The target is the bacterial plasmid maintenance system killer protein.

Target sequence: MIVSFRHKGLAKLFASGSSPKVAPALHNRCLRILDALDAASAPGGMNFPGFDFHALNGFNPTRYTVHVNGPWCITFEFEGENAARVDLEQYH

Starting nanobody, numbered sequentially along its chain: QLQLVESGGGLVQAGGSMRLSCAASGSVEGKVFGWHRQAPGKQRELVAAIFADGTLEDDSVKGRFTISRDNTKNTVYLQMNSLKVEDTAVYYCARRYPSLGFSLYWGQGTQVTVSS

Structure prediction before any mutation:
Amino acid sequence: MIVSFRHKGLAKLFASGSSPKVAPALHNRCLRILDALDAASAPGGMNFPGFDFHALNGFNPTRYTVHVNGPWCITFEFEGENAARVDLEQYH
Amino acid sequence: QLQLVESGGGLVQAGGSMRLSCAASGSVEGKVFGWHRQAPGKQRELVAAIFADGTLEDDSVKGRFTISRDNTKNTVYLQMNSLKVEDTAVYYCARRYPSLGFSLYWGQGTQVTVSS
């Protein structure tokens, strides 16, 4: 279950289905990723084909990433069975 | 079988206050809920949302509306203060269902009419 967001625009997108802070072209893909993340009970539950799920180097606690589109990724941590500090970032 | 039932709407004078309730058929604790409104001839818009660790308010209602929940009653509230005629709308409670879909679950709505 998602318990917290770093990105306010992503939080609004998850709550309402739209957000002025997130490009419209990313909305559907972000929502699919967020729905999967909310259903996950562990980081490995995000390892779907096409998500490019992996851990990021240099973070404590571990942060994970899933590919959205182009340079955009959704990143997050896990606290027990809960996803936390969910963010939308550019990744190169 | 998720059910959301809104109540507490009605007629109120401008400057007045009103509290809306959203009774859920299951637990509300830690889950994402939103209050939306639809004025005549307009699109439905989010006015407030509640998360496990915070809330979000649309700028048009910031400082006037407060979303909250009571976990023991499985109920989400919208406290509306300093009401304006432009707040007149049907108010809906909605919940994000954990799935691979885009769907929100909606209640039936409750009418709020603000008279001058």

Every structure and binding outcome described here is a computational prediction, not a measurement.

## Mutant 1: position 98

What does asparagine do in place of the binder's Pro98, a CDR3 residue that only grazes the target's Asp38?

The mutant ranks better than the starting design and becomes the baseline. Asn98 rests against target Asp35. Elsewhere, binder Asp53 forms a backbone hydrogen bond with target Val3, and binder Phe102 reaches target Ser16 and Gly17. Removing the rigid proline may let the loop settle closer.

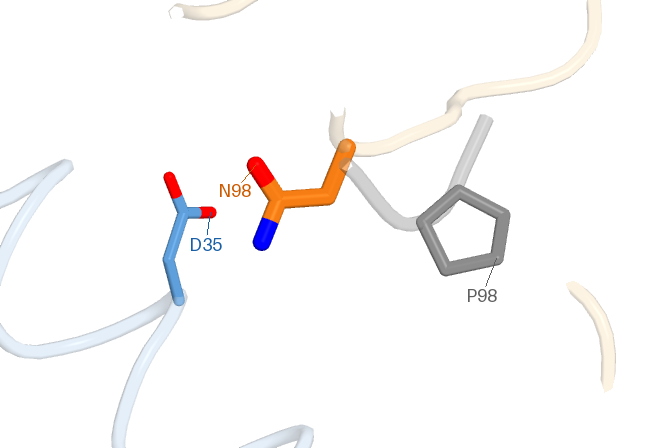
Asparagine (orange) in place of Pro98 (gray) beside target Asp35 (blue), with the old binder laid onto the new pose. Each close-up shows one of several predicted models, with close polar atoms joined by dashes; a bond that most other predictions lack is treated as absent in the text.

## Mutant 2: positions 51 and 98

How does the binder fare with tyrosine in place of both Phe51, which touches target Phe5, Ala11 and Ala15, and Asn98, which touches target Asp35?

It is expected to be a much stronger binder, and both mutations are kept. Tyr98 lies across target Leu31, Arg32 and Asp35, where a broad ring plausibly covers more of the helix. In CDR2, Tyr51 meets target Val3, Ser4 and Phe5, Leu56 gains target Ala11, and Asp53 loses its backbone hydrogen bond. This mutant alone cannot divide the credit between the tyrosines.

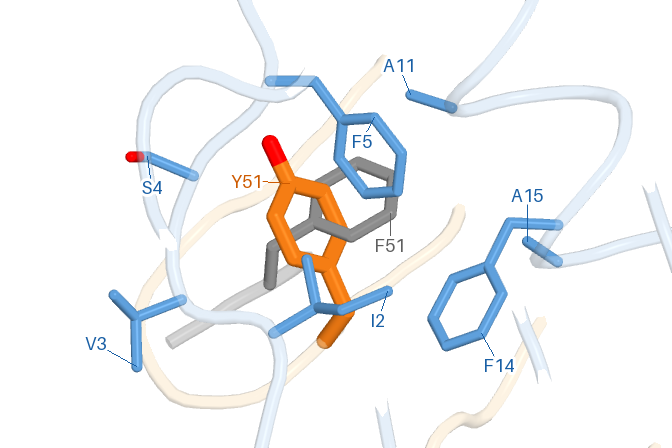
Tyrosine in place of Phe51, among target residues including Val3, Ser4, Phe5, Ala11 and Ala15.

## Mutant 3: position 98

The binder's Tyr98 spans target Leu31, Arg32 and Asp35. What happens with histidine in its place?

The mutant ranks far worse than the baseline and is dropped. His98 keeps only Asp35, and binder Tyr51 loses target Val3. A smaller, more polar ring seems unable to cover the leucine and the arginine's hydrocarbon stem.

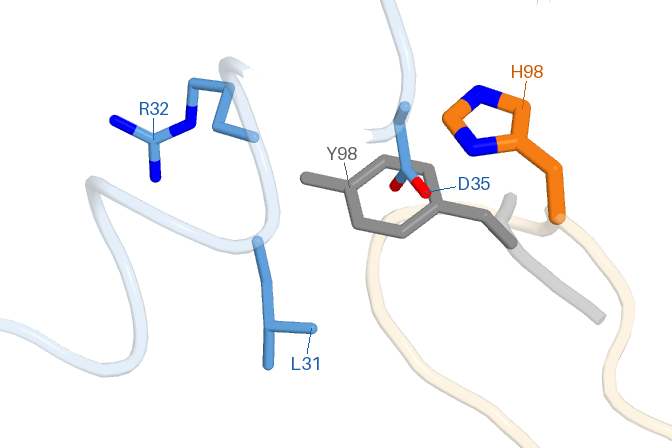
Histidine in place of Tyr98, with target Leu31, Arg32 and Asp35.

## Mutant 4: positions 51 and 104

What about tryptophan in place of both Tyr51, which contacts target Val3, Ser4 and Phe5, and Leu104, which contacts target Ser16 from CDR3?

By the model, this mutant is far less likely to bind, so the baseline stands. Trp51 touches target Phe5, Ala11 and Ala15, while Trp104 stays on Ser16. Binder Tyr98 trades target Leu31 and Arg32 for Asp38, suggesting that extra bulk at one or both sites shifts the binder.

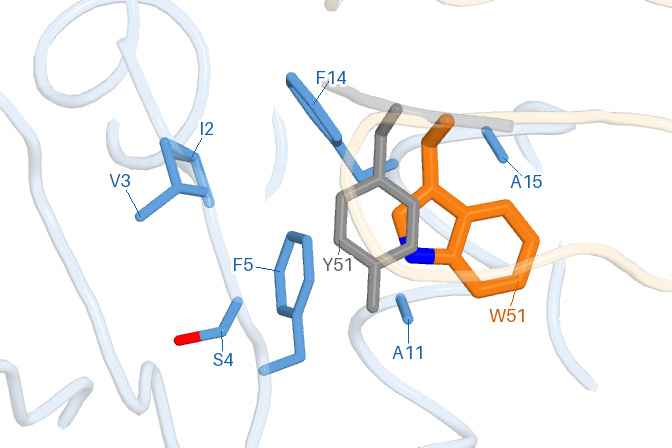
Tryptophan in place of Tyr51, among target residues including Val3, Ser4, Phe5, Ala11 and Ala15.

## Mutant 5: position 98

What follows from alanine in place of Tyr98, whose side chain lies on target Leu31, Arg32 and Asp35?

A much weaker binder is expected, and tyrosine stays. Ala98 only brushes Asp35. Since no other contacts change, this is good evidence that the large side chain itself matters.

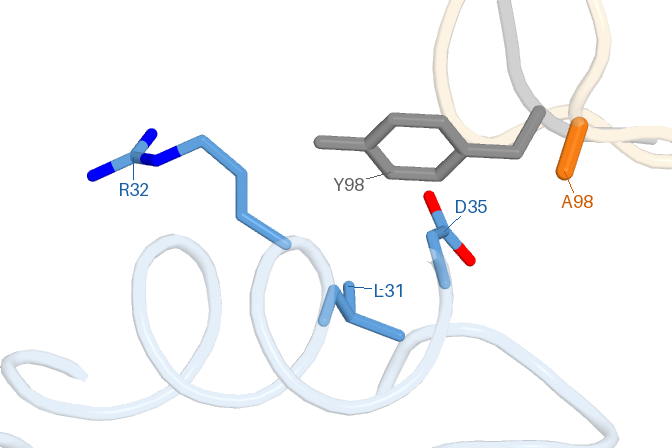
Alanine in place of Tyr98, with target Leu31, Arg32 and Asp35.

## Mutant 6: positions 53 and 57

What is the effect of threonine in place of Asp53 and aspartate in place of Glu57, two CDR2 residues with no consistent target contact?

The pair ranks better and joins the baseline. Thr53 lightly touches target Val3, and Asp57 makes a backbone hydrogen bond to target Lys8. That bond may steady the loop, or threonine may suit the nonpolar valine better than a charged residue does. Neither mutation is tested alone.

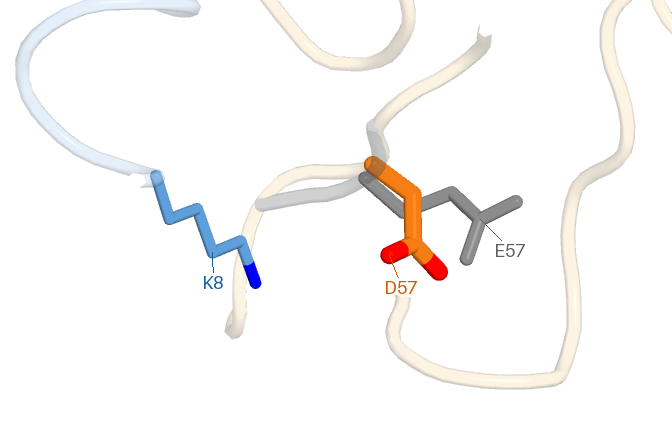
Aspartate in place of Glu57, with target Lys8.

## Mutant 7: positions 30 and 96

In CDR1, Gly30 skims target Met1. In CDR3, Arg96 leans on target Phe14, hydrogen-bonds to its backbone and forms a salt bridge with target Asp35. What do alanine in place of Gly30 and isoleucine in place of Arg96 do?

The mutant is far less likely to bind, by the model, and is set aside. It cannot be placed reliably on the target. Isoleucine's side chain can make neither of arginine's polar bonds, which is a likely cause, although Ala30 may contribute.

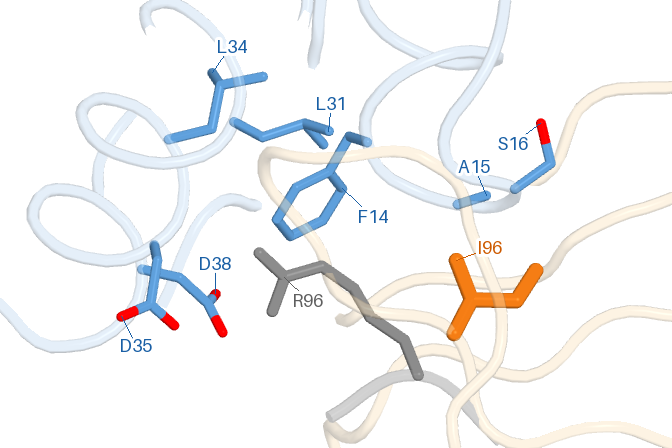
Isoleucine in place of Arg96, laid onto the baseline's pose, near target residues including Phe14 and Asp35.

## Mutant 8: positions 33 and 52

What comes of methionine in place of Phe33, which has no lasting target contact, and glycine in place of Ala52, which sits against target Met1 and Val3?

The mutant ranks about the same, and the baseline is unchanged. Met33 also makes no regular contact, while Gly52 grazes target Met1, Ile2 and Val3. The alanine's methyl group appears to add little, unless the two mutations offset each other.

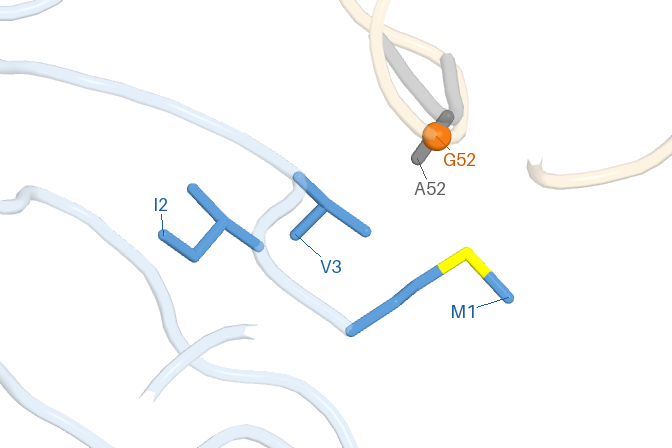
Glycine in place of Ala52, with target Met1, Ile2 and Val3.

## Mutant 9: position 102

How does histidine perform in place of Phe102, a CDR3 residue nestled against target Ala15, Ser16, Gly17 and Leu31?

This is expected to be a much weaker binder and is not kept. His102 retains only Leu31. Binder Tyr98 leaves target Leu31 and Arg32 and hydrogen-bonds to Asp38, while binder Arg96 and Leu104 pick up target Ala15 and Ser16, respectively. The nonpolar phenyl ring probably both fills this patch and helps position Tyr98.

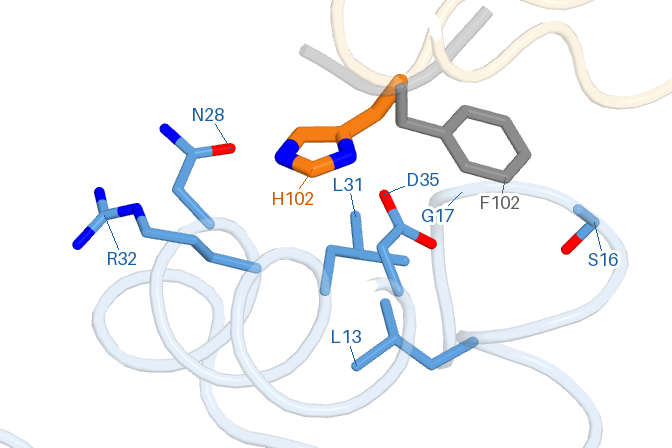
Histidine in place of Phe102, near target residues including Ser16, Gly17 and Leu31.

## Mutant 10: positions 58 and 96

Binder Asp58 forms a salt bridge with target Lys12, and binder Arg96 holds target Phe14 and Asp35. What results from glycine in place of Asp58 and histidine in place of Arg96?

The mutant ranks far worse and is discarded. No dependable binding arrangement emerges. Glycine has no side chain and histidine is short and mostly neutral, so both salt bridges are probably lost, though their separate costs are unknown.

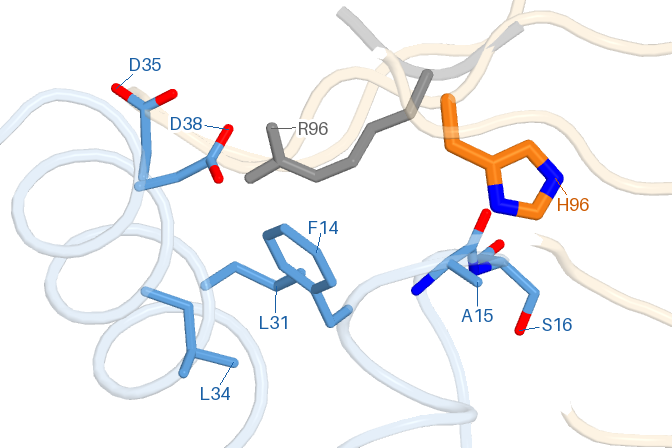
Histidine in place of Arg96, overlaid on the baseline's pose, near target residues including Phe14 and Asp35.

## Mutant 11: positions 56 and 98

What happens with valine in place of Leu56, which touches target Ala11, and phenylalanine in place of Tyr98, which covers target Leu31, Arg32 and Asp35?

By the model, the mutant is about as likely to bind as the baseline, which is retained. Phe98 keeps the same partners, suggesting that the ring matters more than the hydroxyl. Val56 touches target Lys8, Ala11 and Lys12, binder Asp57 forms a salt bridge with that Lys8, and binder Leu104 meets target Ser16. These added contacts bring no clear gain.

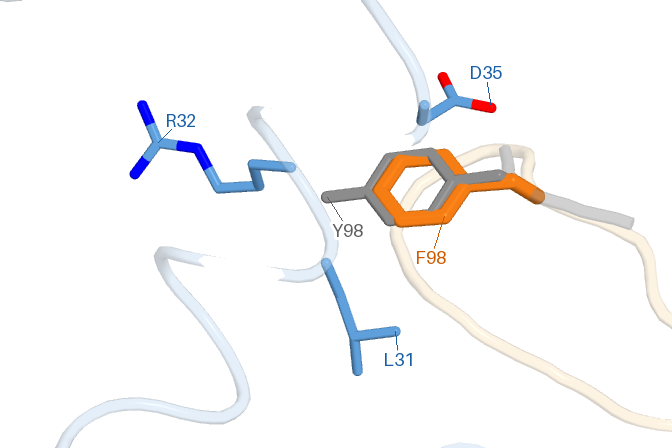
Phenylalanine in place of Tyr98, with target Leu31, Arg32 and Asp35.

## Mutant 12: positions 52 and 98

What about tyrosine in place of Ala52, which rests on target Met1 and Val3, together with lysine in place of Tyr98, which rests on target Leu31, Arg32 and Asp35?

The combination is expected to be a much weaker binder, and neither mutation is carried forward. Tyr52 keeps alanine's partners, but Lys98 hardly reaches Asp35. Losing the ring at position 98 is the likelier cause, though a cost from Tyr52 cannot be excluded.

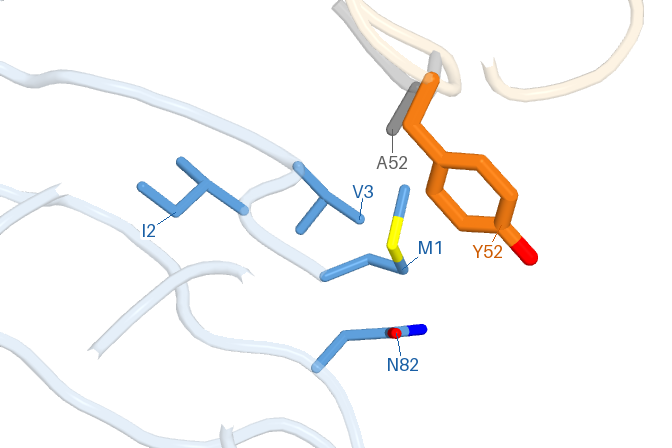
Tyrosine in place of Ala52, with target Met1, Ile2, Val3 and Asn82.

## Mutant 13: positions 98 and 102

Binder Tyr98 contacts target Leu31, Arg32 and Asp35, and binder Phe102 contacts target Ala15, Ser16, Gly17 and Leu31. What do lysine in place of Tyr98 and leucine in place of Phe102 bring?

The mutant ranks far worse, leaving the baseline as it is. Lys98 touches target Asp35 and forms a salt bridge with Asp38, while Leu102 keeps only Gly17. Binder Arg96 stops packing against target Phe14, although Asp57 gains a salt bridge with target Lys8 and Leu104 meets target Ser16. New charge pairs apparently cannot make up for the lost aromatic packing.

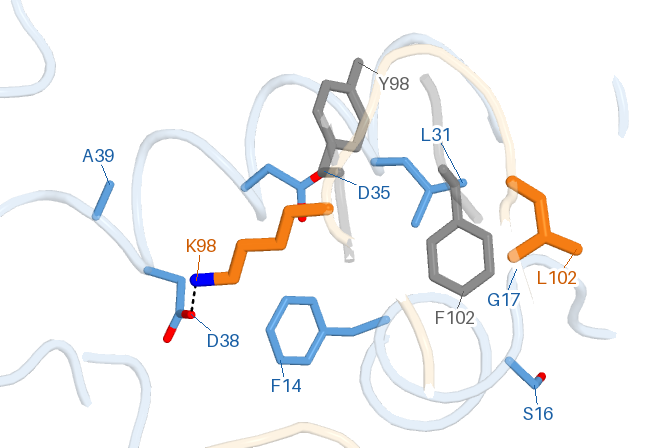
Lysine in place of Tyr98 and leucine in place of Phe102, near target residues including Gly17, Leu31, Asp35 and Asp38.

## Mutant 14: positions 98 and 104

How does the binder fare with histidine in place of Tyr98, which spans target Leu31, Arg32 and Asp35, and lysine in place of Leu104, which skims target Ala15 and Ser16?

It is far less likely to bind, by the model, and is dropped. Its position on the target is too uncertain to assign contacts. His98 already ranks far worse alone, and a positive charge at position 104 may add to the damage.

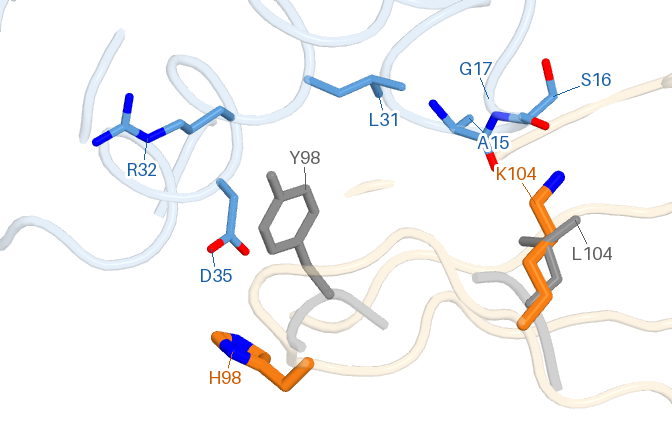
Histidine in place of Tyr98 and lysine in place of Leu104, laid onto the baseline's pose, near target residues including Ser16, Leu31, Arg32 and Asp35.

## Mutant 15: position 32

What does leucine do in place of the binder's Val32, a CDR1 residue set against target Phe14 and Ala15?

The mutant ranks far worse, so valine stays. Leu32 touches the same residues, but binder Tyr51 loses target Phe14, and binder Tyr98 loses target Leu31 and Arg32. The longer side chain may act as a wedge in a tight space.

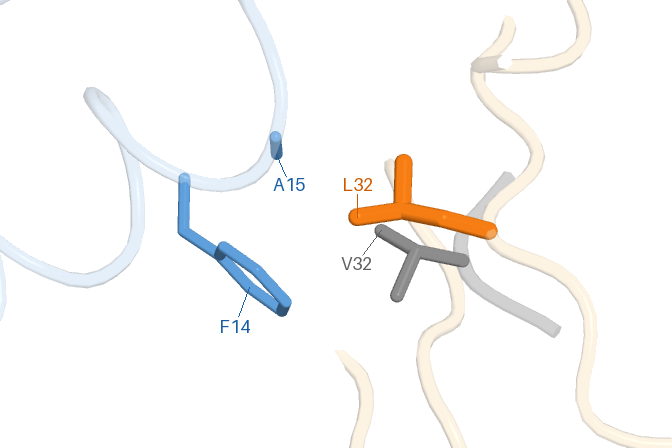
Leucine in place of Val32, with target Phe14 and Ala15.

## Mutant 16: position 96

What is the effect of phenylalanine in place of Arg96, which engages target Phe14 and Asp35?

A much weaker binder is expected, and arginine is retained. The prediction settles on no trustworthy placement. This single mutation shows the importance of Arg96, probably because a phenyl ring can supply neither its hydrogen bond nor its salt bridge.

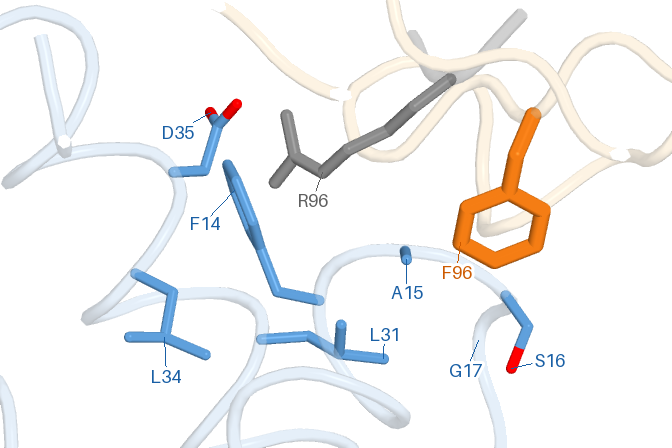
Phenylalanine in place of Arg96, near target residues including Phe14, Leu31 and Asp35.

## The resulting design

Which design ranks best overall?

Mutant 6 does, and it ranks far better than the start, with a confidently predicted interface. It carries tyrosine in place of Phe51, threonine in place of Asp53, aspartate in place of Glu57 and tyrosine in place of Pro98.

Final sequence: QLQLVESGGGLVQAGGSMRLSCAASGSVEGKVFGWHRQAPGKQRELVAAIYATGTLDDDSVKGRFTISRDNTKNTVYLQMNSLKVEDTAVYYCARRYYSLGFSLYWGQGTQVTVSS

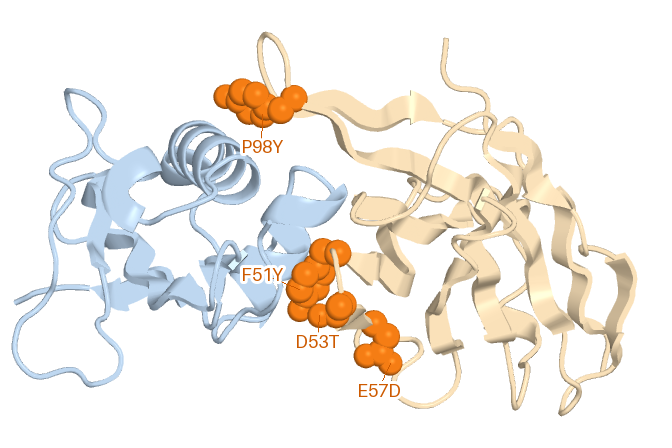
The whole final complex, with the target pale blue, the binder pale orange and the side chains that differ from the start as orange spheres.

## What the predictions favor

What does this target want from a binder?

The predictions favor a CDR3 with one arginine and two aromatic rings. Arg96 links the target's Phe14 backbone to its Asp35. Tyrosine at position 98, or apparently phenylalanine, covers target Leu31, Arg32 and Asp35. Phe102 fills the space between the target's Ala15 to Gly17 stretch and its Leu31.

Around this core, they favor a compact valine at binder position 32, against target Phe14 and Ala15. The best design also sets Tyr51 against target Val3, Phe5 and Phe14, and faces target Lys8 and Lys12 with aspartates at positions 57 to 59, though these contributions are not isolated. Binder positions 33, 52 and 56 appear to tolerate modest changes.

The changes to avoid are replacing Arg96, putting alanine, histidine or lysine at position 98, putting histidine at 102, and lengthening Val32 to leucine. Paired tryptophans at 51 and 104 are also disfavored. Across several poorly ranked mutants, the recurring warning sign is that binder residue 98 loses its hold on target Leu31 and Arg32, even when new polar bonds appear.